Scientist: The target is a PLC-beta PH domain-containing protein from Clupeocephala: MASAQPGVHALKLQPPSVSHTLRTGSNFIKWDEDLSTVTPVTLCVDPHGFYLYWTDQNKETELLELTLIKDVRTGRNTKTPKEAKLRELLDVGNLVGRLENRMVTVVTALDLVNINQLNFIATQEDEAKLWCEALFSLSSNLLSHNLSRDQSLLKILMTLGL
The starting nanobody, numbered sequentially along its chain, is: QVQLVESGGGLVQAGGSLRLSCAASGFIENFVEMAWYRQAPGKEREWVAAIALRTNYRKYADSVKGRFTISRDNAKNTVYLQMNSLKPEDTAVYYCYVGLYREYWGQGTQVTVSA

A model of the two together, with the target as the first chain:
């Protein structure tokens, strides 16, 4: 009887569950192509699956709504630093794998004209592939969830103690 | 619906080994990662190890690095935890876990390591 009610099942969407690695976070190097800078960050998804956020060594945190993500790329479809000195720096510590395959590029769109990219360099190729797959899956699924943006922001601020 | 069934727990003396299995059934093609957690009496559940289902990425809690190995057999939809050099501190109920759109936990398997 309850299953016959129109619209009720769409309103009972369960929040997405964030995988362990995304929830606890991973160490990345964020590359800003325009400034030619790299910043070590910890990249995380909030436990409720609404925000990607990253925290630098000064404990400054930036957030991106997952609904703004239009694509997540790794490998041949990514840009990488071209300077040999910067590429050598990014391979410090005997990291296994090519820089291109450690890149996670998050493609965002704020409007129909402006498309932006956030470039995160993983420590391993397999880690980059996991993040790329998981972020794409989460961002694609969030189009079916209709939760208030303000409620999601409040929850992540509470999680971060802000 | 997704179901997770752990097996392989038991009683073992310190220094011994056990191999845990977690068999998954249902809609598993949406999952990207599986993990093991454990809970000792009177303690909070803690993460032990995780494995990506479609890459070679694996990670371990510091307390088990070098002693535990996580692996998978995707043809059988099964993840394994090989536990070597077991210590009494490893005594706990071990749970397997998957989550991307929804959290799924197994019922757990008891591991007891005697001195």
């Amino acid at each position: 009887m309850a299953s016959a009610q129109p619209g009720v099942h769409a309103l009972k969407l369960q929040p997405p569950s964030v995988s362990h690695t995304l929830r606890t976070g991973s160490n990345f190097i964020k590359w800003d192509e325009d400034l030619s800078t790299v910043t070590p960050v910890t990249l995380c998804v909030d436990p409720h699956g609404f925000y990607l956020y990253w925290t630098d060594q000064n404990k400054e945190t930036e957030l991106l709504e997952l609904t703004l993500i239009k694509d997540v790329r790794t490998g041949r479809n990514t840009k990488t630093p071209k300077e040999a000195k910067l590429r050598e720096l990014l391979d410090v510590g005997n990291l296994v794998g090519r820089l291109e395959n450690r890149m996670v590029t998050v493609v965002t769109a704020l409007d129909l004209v402006n498309i932006n990219q956030l470039n995160f360099i993983a420590t391993q190729e397999d880690e980059a592939k996991l993040w790329c797959e998981a972020l794409f899956s989460l961002s694609s699924n969030l189009l079916s969830h209709n939760l208030s943006r303000d409620q999601s922001l409040l929850k992540i601020l509470m999680t971060l103690g802000l | 619906q997704v179901q997770l069934v752990e097996s392989g727990g038991g009683l073992v003396q310190a220094g011994g080994s056990l191999r845990l299995s977690c068999a998954a059934s249902g809609f598993i093609e949406n999952f990207v990662e599986m993990a093991w957690y454990r809970q000792a009496p009177g303690k909070e559940r803690e993460w032990v190890a995780a494995i990506a289902l479609r890459t070679n990425y694996r990670k371990y809690a510091d307390s088990v690095k070098g002693r535990f190995t996580i692996s998978r057999d995707n043809a059988k939809n099964t993840v394994y935890l090989q536990m070597n050099s077991l210590k009494p501190e490893d005594t706990a109920v071990y749970y397997c876990y998957v989550g991307l759109y929804r959290e799924y936990w197994g019922q757990g398997t008891q591991v007891t390591v005697s001195a």

Colleague: None of these binders has been made or tested, so structures and binding effects alike are predictions.

Scientist: I'm deciding whether to order the mutant with G99P and L100K in CDR3. Does it bind better or worse than the starting design?

Colleague: Worse; predicted binding drops. Originally, G99 forms a backbone hydrogen bond with the target's S19, and L100 rests against its L138. The mutant has no reliable pose. Proline lacks a backbone NH and lysine brings charge to a hydrophobic contact, so either could be responsible.

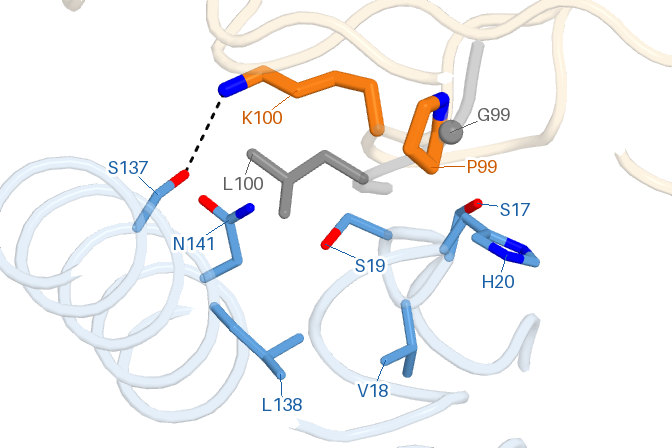
G99P and L100K near the target's S19 and L138, with old side chains gray, new ones orange and target residues blue. Here and below, any dashes link polar atoms that lie close in one sampled model; the discussion ignores those that don't recur across predictions.

Scientist: Is Y57F, in CDR2, beneficial, detrimental or neutral?

Colleague: Neutral, by prediction. Phenylalanine keeps the ring's contacts with the target's Q124, D126, E127 and L130 and adds T21, while losing the hydrogen bond to E127. Contacts also shift elsewhere, but the hydroxyl seems dispensable. The starting design remains the current lead.

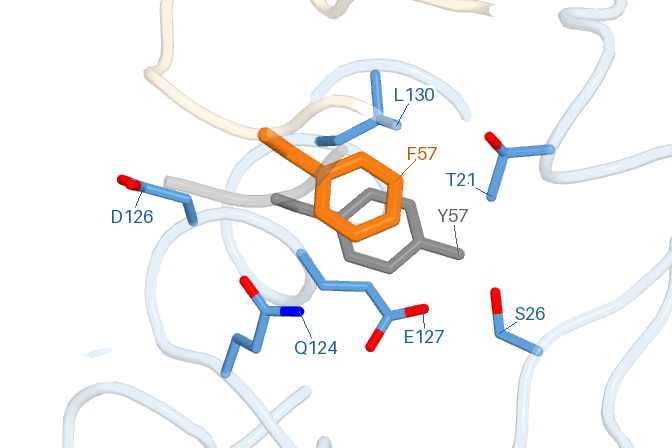
Y57F with the target's D126, E127 and L130.

Scientist: Does G99P alone make a better binder?

Colleague: Yes, a far better one in the model, and it becomes the current lead. Glycine's backbone bond to the target's S19 gives way to a proline ring against S17. Some hydrogen bonds from the binder's E33 and Y57 also disappear, so the gain may come from stiffening CDR3. This implicates L100K in the earlier pair.

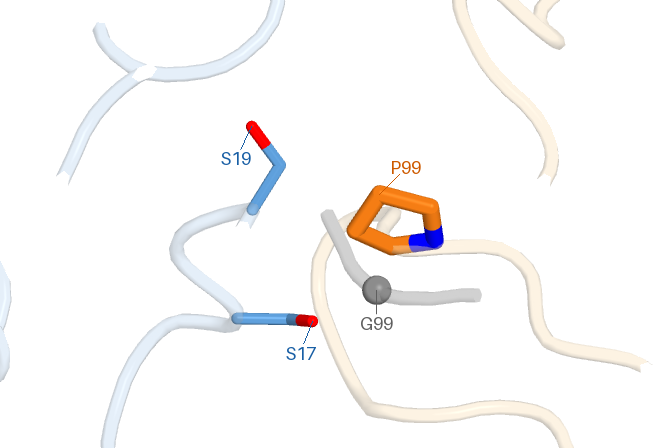
G99P with the target's S17 and S19.

Scientist: How do V32L and P99T affect the favourability of binding?

Colleague: It is predicted to fall sharply. In the current lead, V32 in CDR1 sits against the target's helical E133 and A134, and P99 against S17. The mutant cannot be placed with confidence. Leucine may crowd the helix, or threonine may loosen the loop.

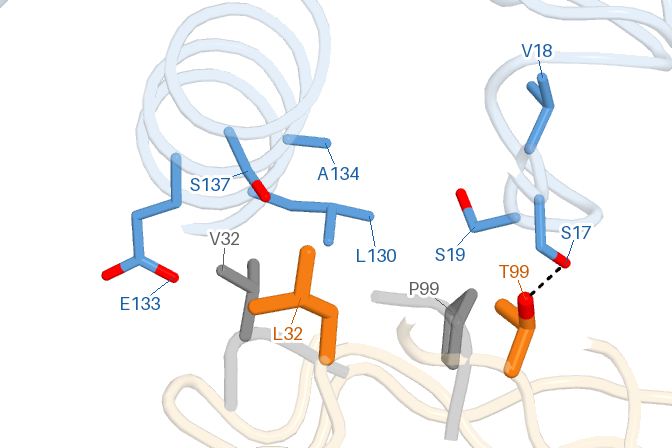
V32L and P99T with the target's S17, E133 and A134.

Scientist: Would Y57F with E103D bind better or worse than the current lead?

Colleague: Better; computed binding improves, and both are carried forward. Position 57 still meets the target's D126, E127 and L130. In CDR3, E103 only grazes the target's S17, whereas the shorter aspartate hydrogen-bonds to it through both backbone and side chain. The binder's R102 gains a backbone bond to S17 as Y97 loses its bond there. Since Y57F was neutral earlier, E103D is the likelier contributor, though it is never tried alone.

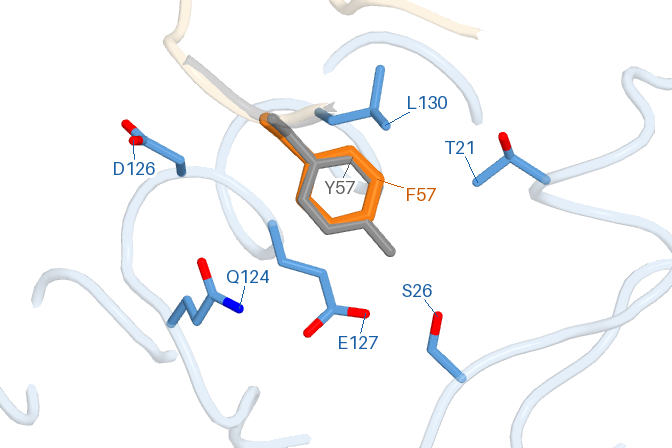
Y57F with the target's T21, E127 and L130.

Scientist: Which label fits L100P with Y101I?

Colleague: Strongly detrimental, as modelled. Position 100 has only glancing target contacts before and after, while isoleucine gives up most of tyrosine's contact with the target's N141. The pose shifts, and D103 loses its backbone bond to S17. A second consecutive proline may distort CDR3, but the replacements aren't separated.

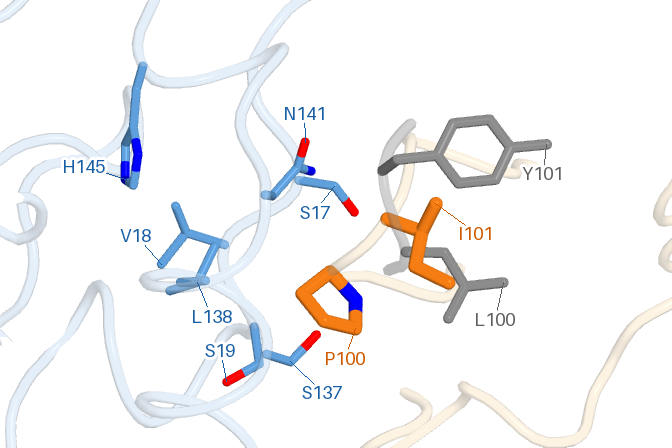
L100P and Y101I with the target's S17, L138 and N141.

Scientist: Do T55A and P99A improve the binder?

Colleague: No, they are predicted to make it much worse. At 55, in CDR2, alanine still touches the target's D126 and K129 but has no hydroxyl, and threonine's hydrogen bond to the D126 backbone is lost. A99 contacts the target's S17 and S19 but lacks proline's rigidity. Both losses could matter.

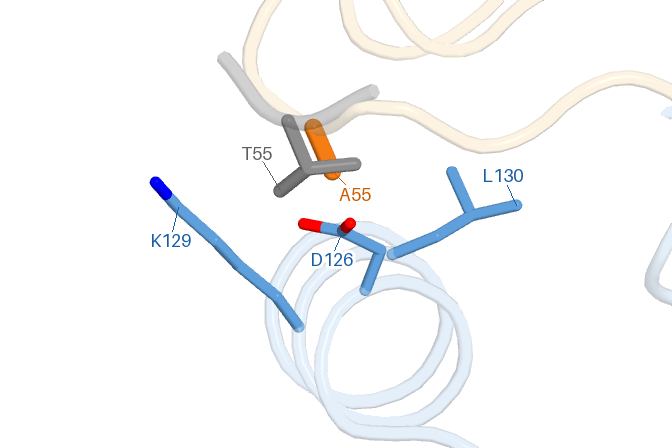
T55A with the target's D126 and K129.

Scientist: What happens to the favourability of binding with T55E and F57Y?

Colleague: The computed favourability drops steeply. Glutamate loses the bond to the target's D126 backbone and puts negative charge near its E133. Tyrosine regains contact with the target's Q124 and a hydrogen bond to E127, while the binder's Y101 leaves N141. The two rings performed alike earlier, so I suspect the glutamate.

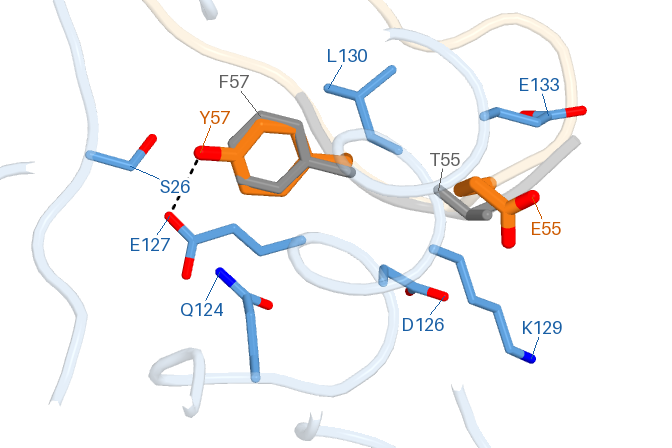
T55E and F57Y with the target's D126, E127 and E133.

Scientist: Would a mutant with T55R and Y97N bind better or worse?

Colleague: Far worse, by prediction, with no dependable pose. Arginine might seem suited to the target's nearby acids, but it replaces a compact hydrogen-bonding residue and could approach the target's positive K129. Y97, at the base of CDR3, only brushes the target's S17 and V18, though it might support the loop. The cause stays uncertain.

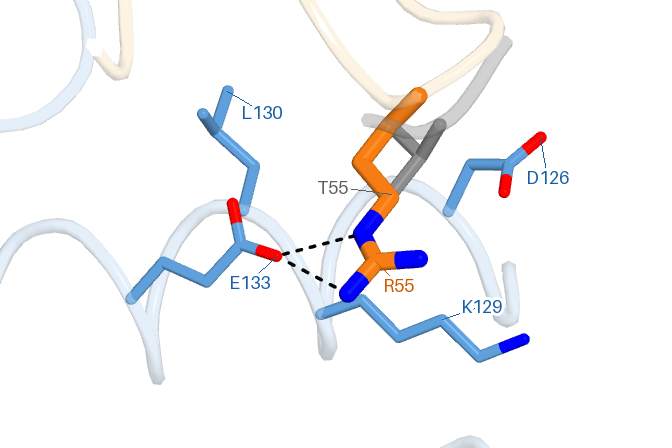
T55R with the target's D126, K129 and E133.

Scientist: How would you label V32I?

Colleague: Highly detrimental in the prediction. Isoleucine meets the target's E133 and A134 just as valine does, and the binder even gains contacts with Q124 and G25. The contacts don't explain the drop; perhaps the helix leaves no room for an extra carbon.

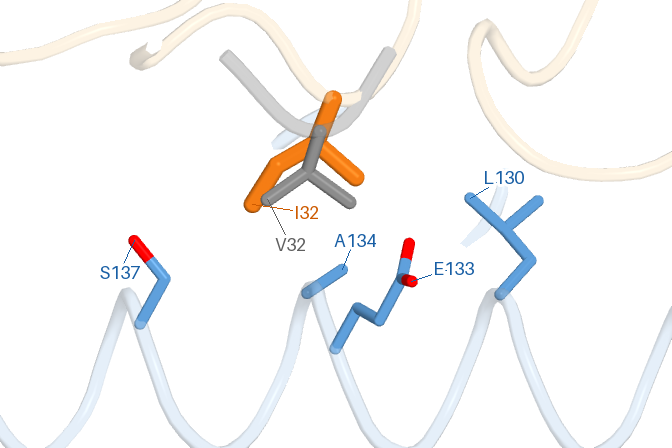
V32I with the target's E133 and A134.

Scientist: Does going back with P99G make a better binder?

Colleague: No, a much worse one is expected. Proline lies against the target's S19, whereas glycine hardly reaches S17 or S19, and R102 loses its backbone bond to S17. The binder's E33 recovers bonds to the target's H20 and T21 backbone without rescuing it. This supports proline as a brace for CDR3.

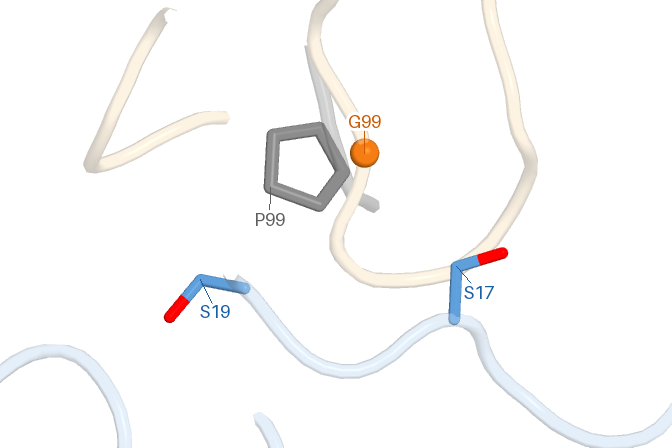
P99G with the target's S17 and S19.

Scientist: How do F57L and D103E affect the thermodynamics of binding?

Colleague: Predicted binding becomes far less favourable, and no convincing pose emerges. The mutant gives up both the flat ring against the target's D126, E127 and L130 and the aspartate that bonds to S17. Earlier leads tolerate E103, which casts some suspicion on leucine.

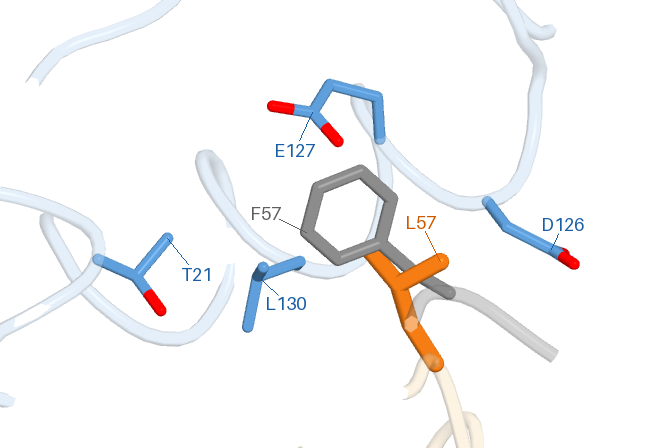
F57L with the target's D126, E127 and L130.

Scientist: If I order N56R with F57M, should I expect better or worse binding?

Colleague: Much worse, the model says, and it finds no trustworthy pose. N56 in CDR2 bonds to the target's D126 through its own backbone, which arginine could in principle preserve. Flexible methionine may substitute poorly for the ring against the target's L130, but arginine's bulk could also interfere.

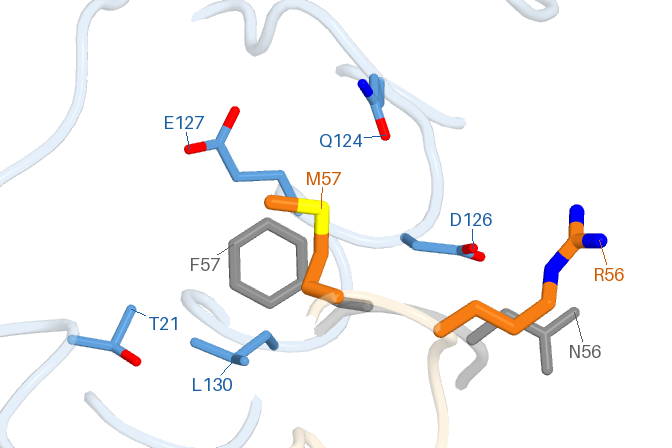
N56R and F57M with the target's D126, E127 and L130.

Scientist: Are T55Q and K59Q together beneficial, detrimental or neutral?

Colleague: Severely detrimental, as computed, with the pose unresolved. Both CDR2 residues make hydrogen bonds in the current lead, T55 to the target's D126 backbone and K59 to its T24. Glutamine can hydrogen-bond too, but its reach may be unsuitable at either position.

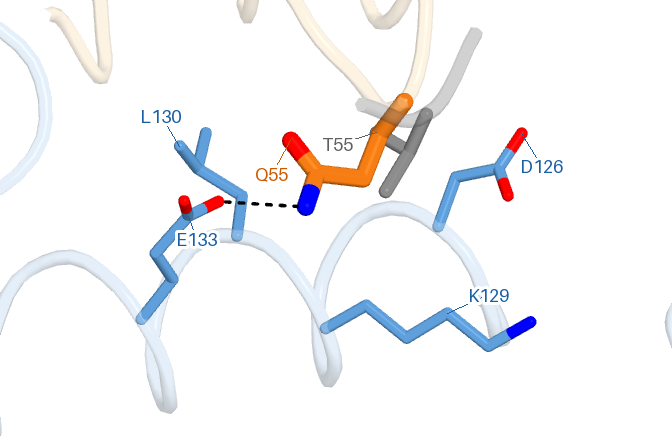
T55Q with the target's D126 and K129.

Scientist: Do V32M and E33N make it a better binder?

Colleague: No, a far worse one by prediction, without a credible pose. Methionine enlarges the side chain facing the target's E133 and A134. Asparagine is shorter than E33 and uncharged, so it may miss that CDR1 residue's hydrogen bonds to the target's S19 and T21. Neither can be singled out.

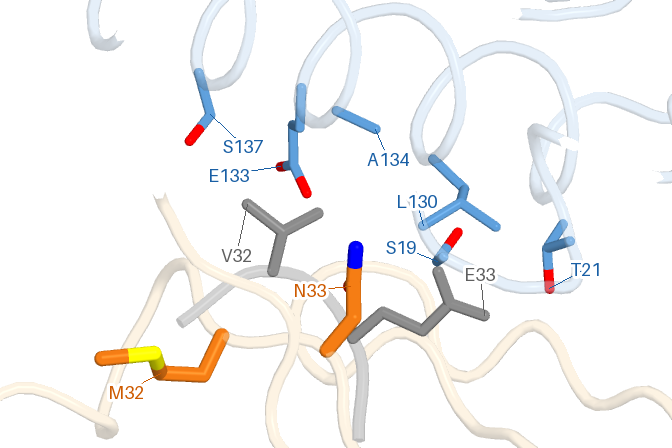
V32M and E33N laid onto the earlier design's pose, with the target's S19, T21, E133 and A134.

Scientist: How is the favourability of binding affected by T55S and Y101D?

Colleague: It goes up in the prediction, and this mutant becomes the current lead. Serine keeps threonine's bond to the target's D126 backbone and its contacts with D126 and K129, so a hydroxyl seems sufficient. Aspartate trades tyrosine's contact with the target's N141 for light touches on P16, S17 and N141, while the binder's R54 settles against E133. The contacts don't show which replacement brings the gain.

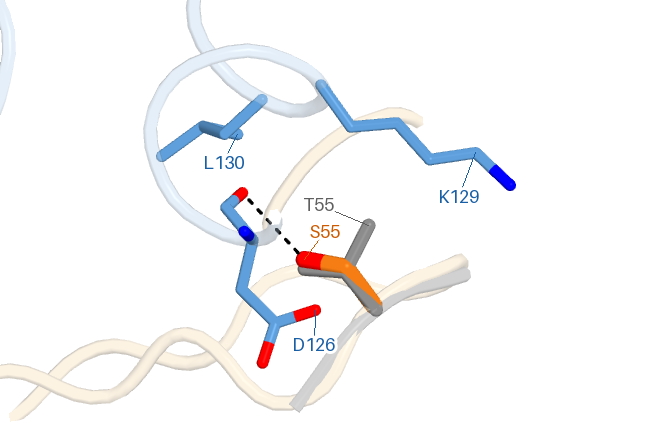
T55S with the target's D126, K129 and L130.

Scientist: Which design is best overall?

Colleague: That one, carrying T55S, Y57F, G99P, Y101D and E103D. It has a confidently modelled interface and is predicted to bind far better than the start: QVQLVESGGGLVQAGGSLRLSCAASGFIENFVEMAWYRQAPGKEREWVAAIALRSNFRKYADSVKGRFTISRDNAKNTVYLQMNSLKPEDTAVYYCYVPLDRDYWGQGTQVTVSA

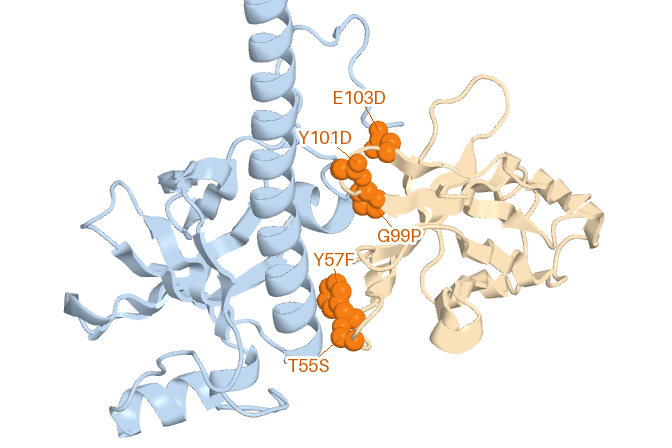
The final complex, with the target pale blue, the binder pale orange and side chains that differ from the start as orange spheres.

Scientist: What does this target want from a binder?

Colleague: Along the target's S17 to S19 loop, the predictions most clearly favor proline at binder position 99. They also support aspartate at 103, which joins the L100 and R102 backbones in bonding to S17. Against the target's helix from D126 to A134, they favor valine at 32, a small hydroxyl side chain at 55 and an aromatic ring at 57.

The best design also retains R54 for a salt bridge with the target's E133, E33 for hydrogen bonds to S19 and T21, K59 for one to T24, and W47 and A52 against H20 and L130, respectively.

The predictions argue against enlarging 32 or giving up proline at 99. Long side chains or alanine at 55, nonaromatic residues at 57, and lysine or proline at 100 also fare poorly, although that evidence comes from paired replacements.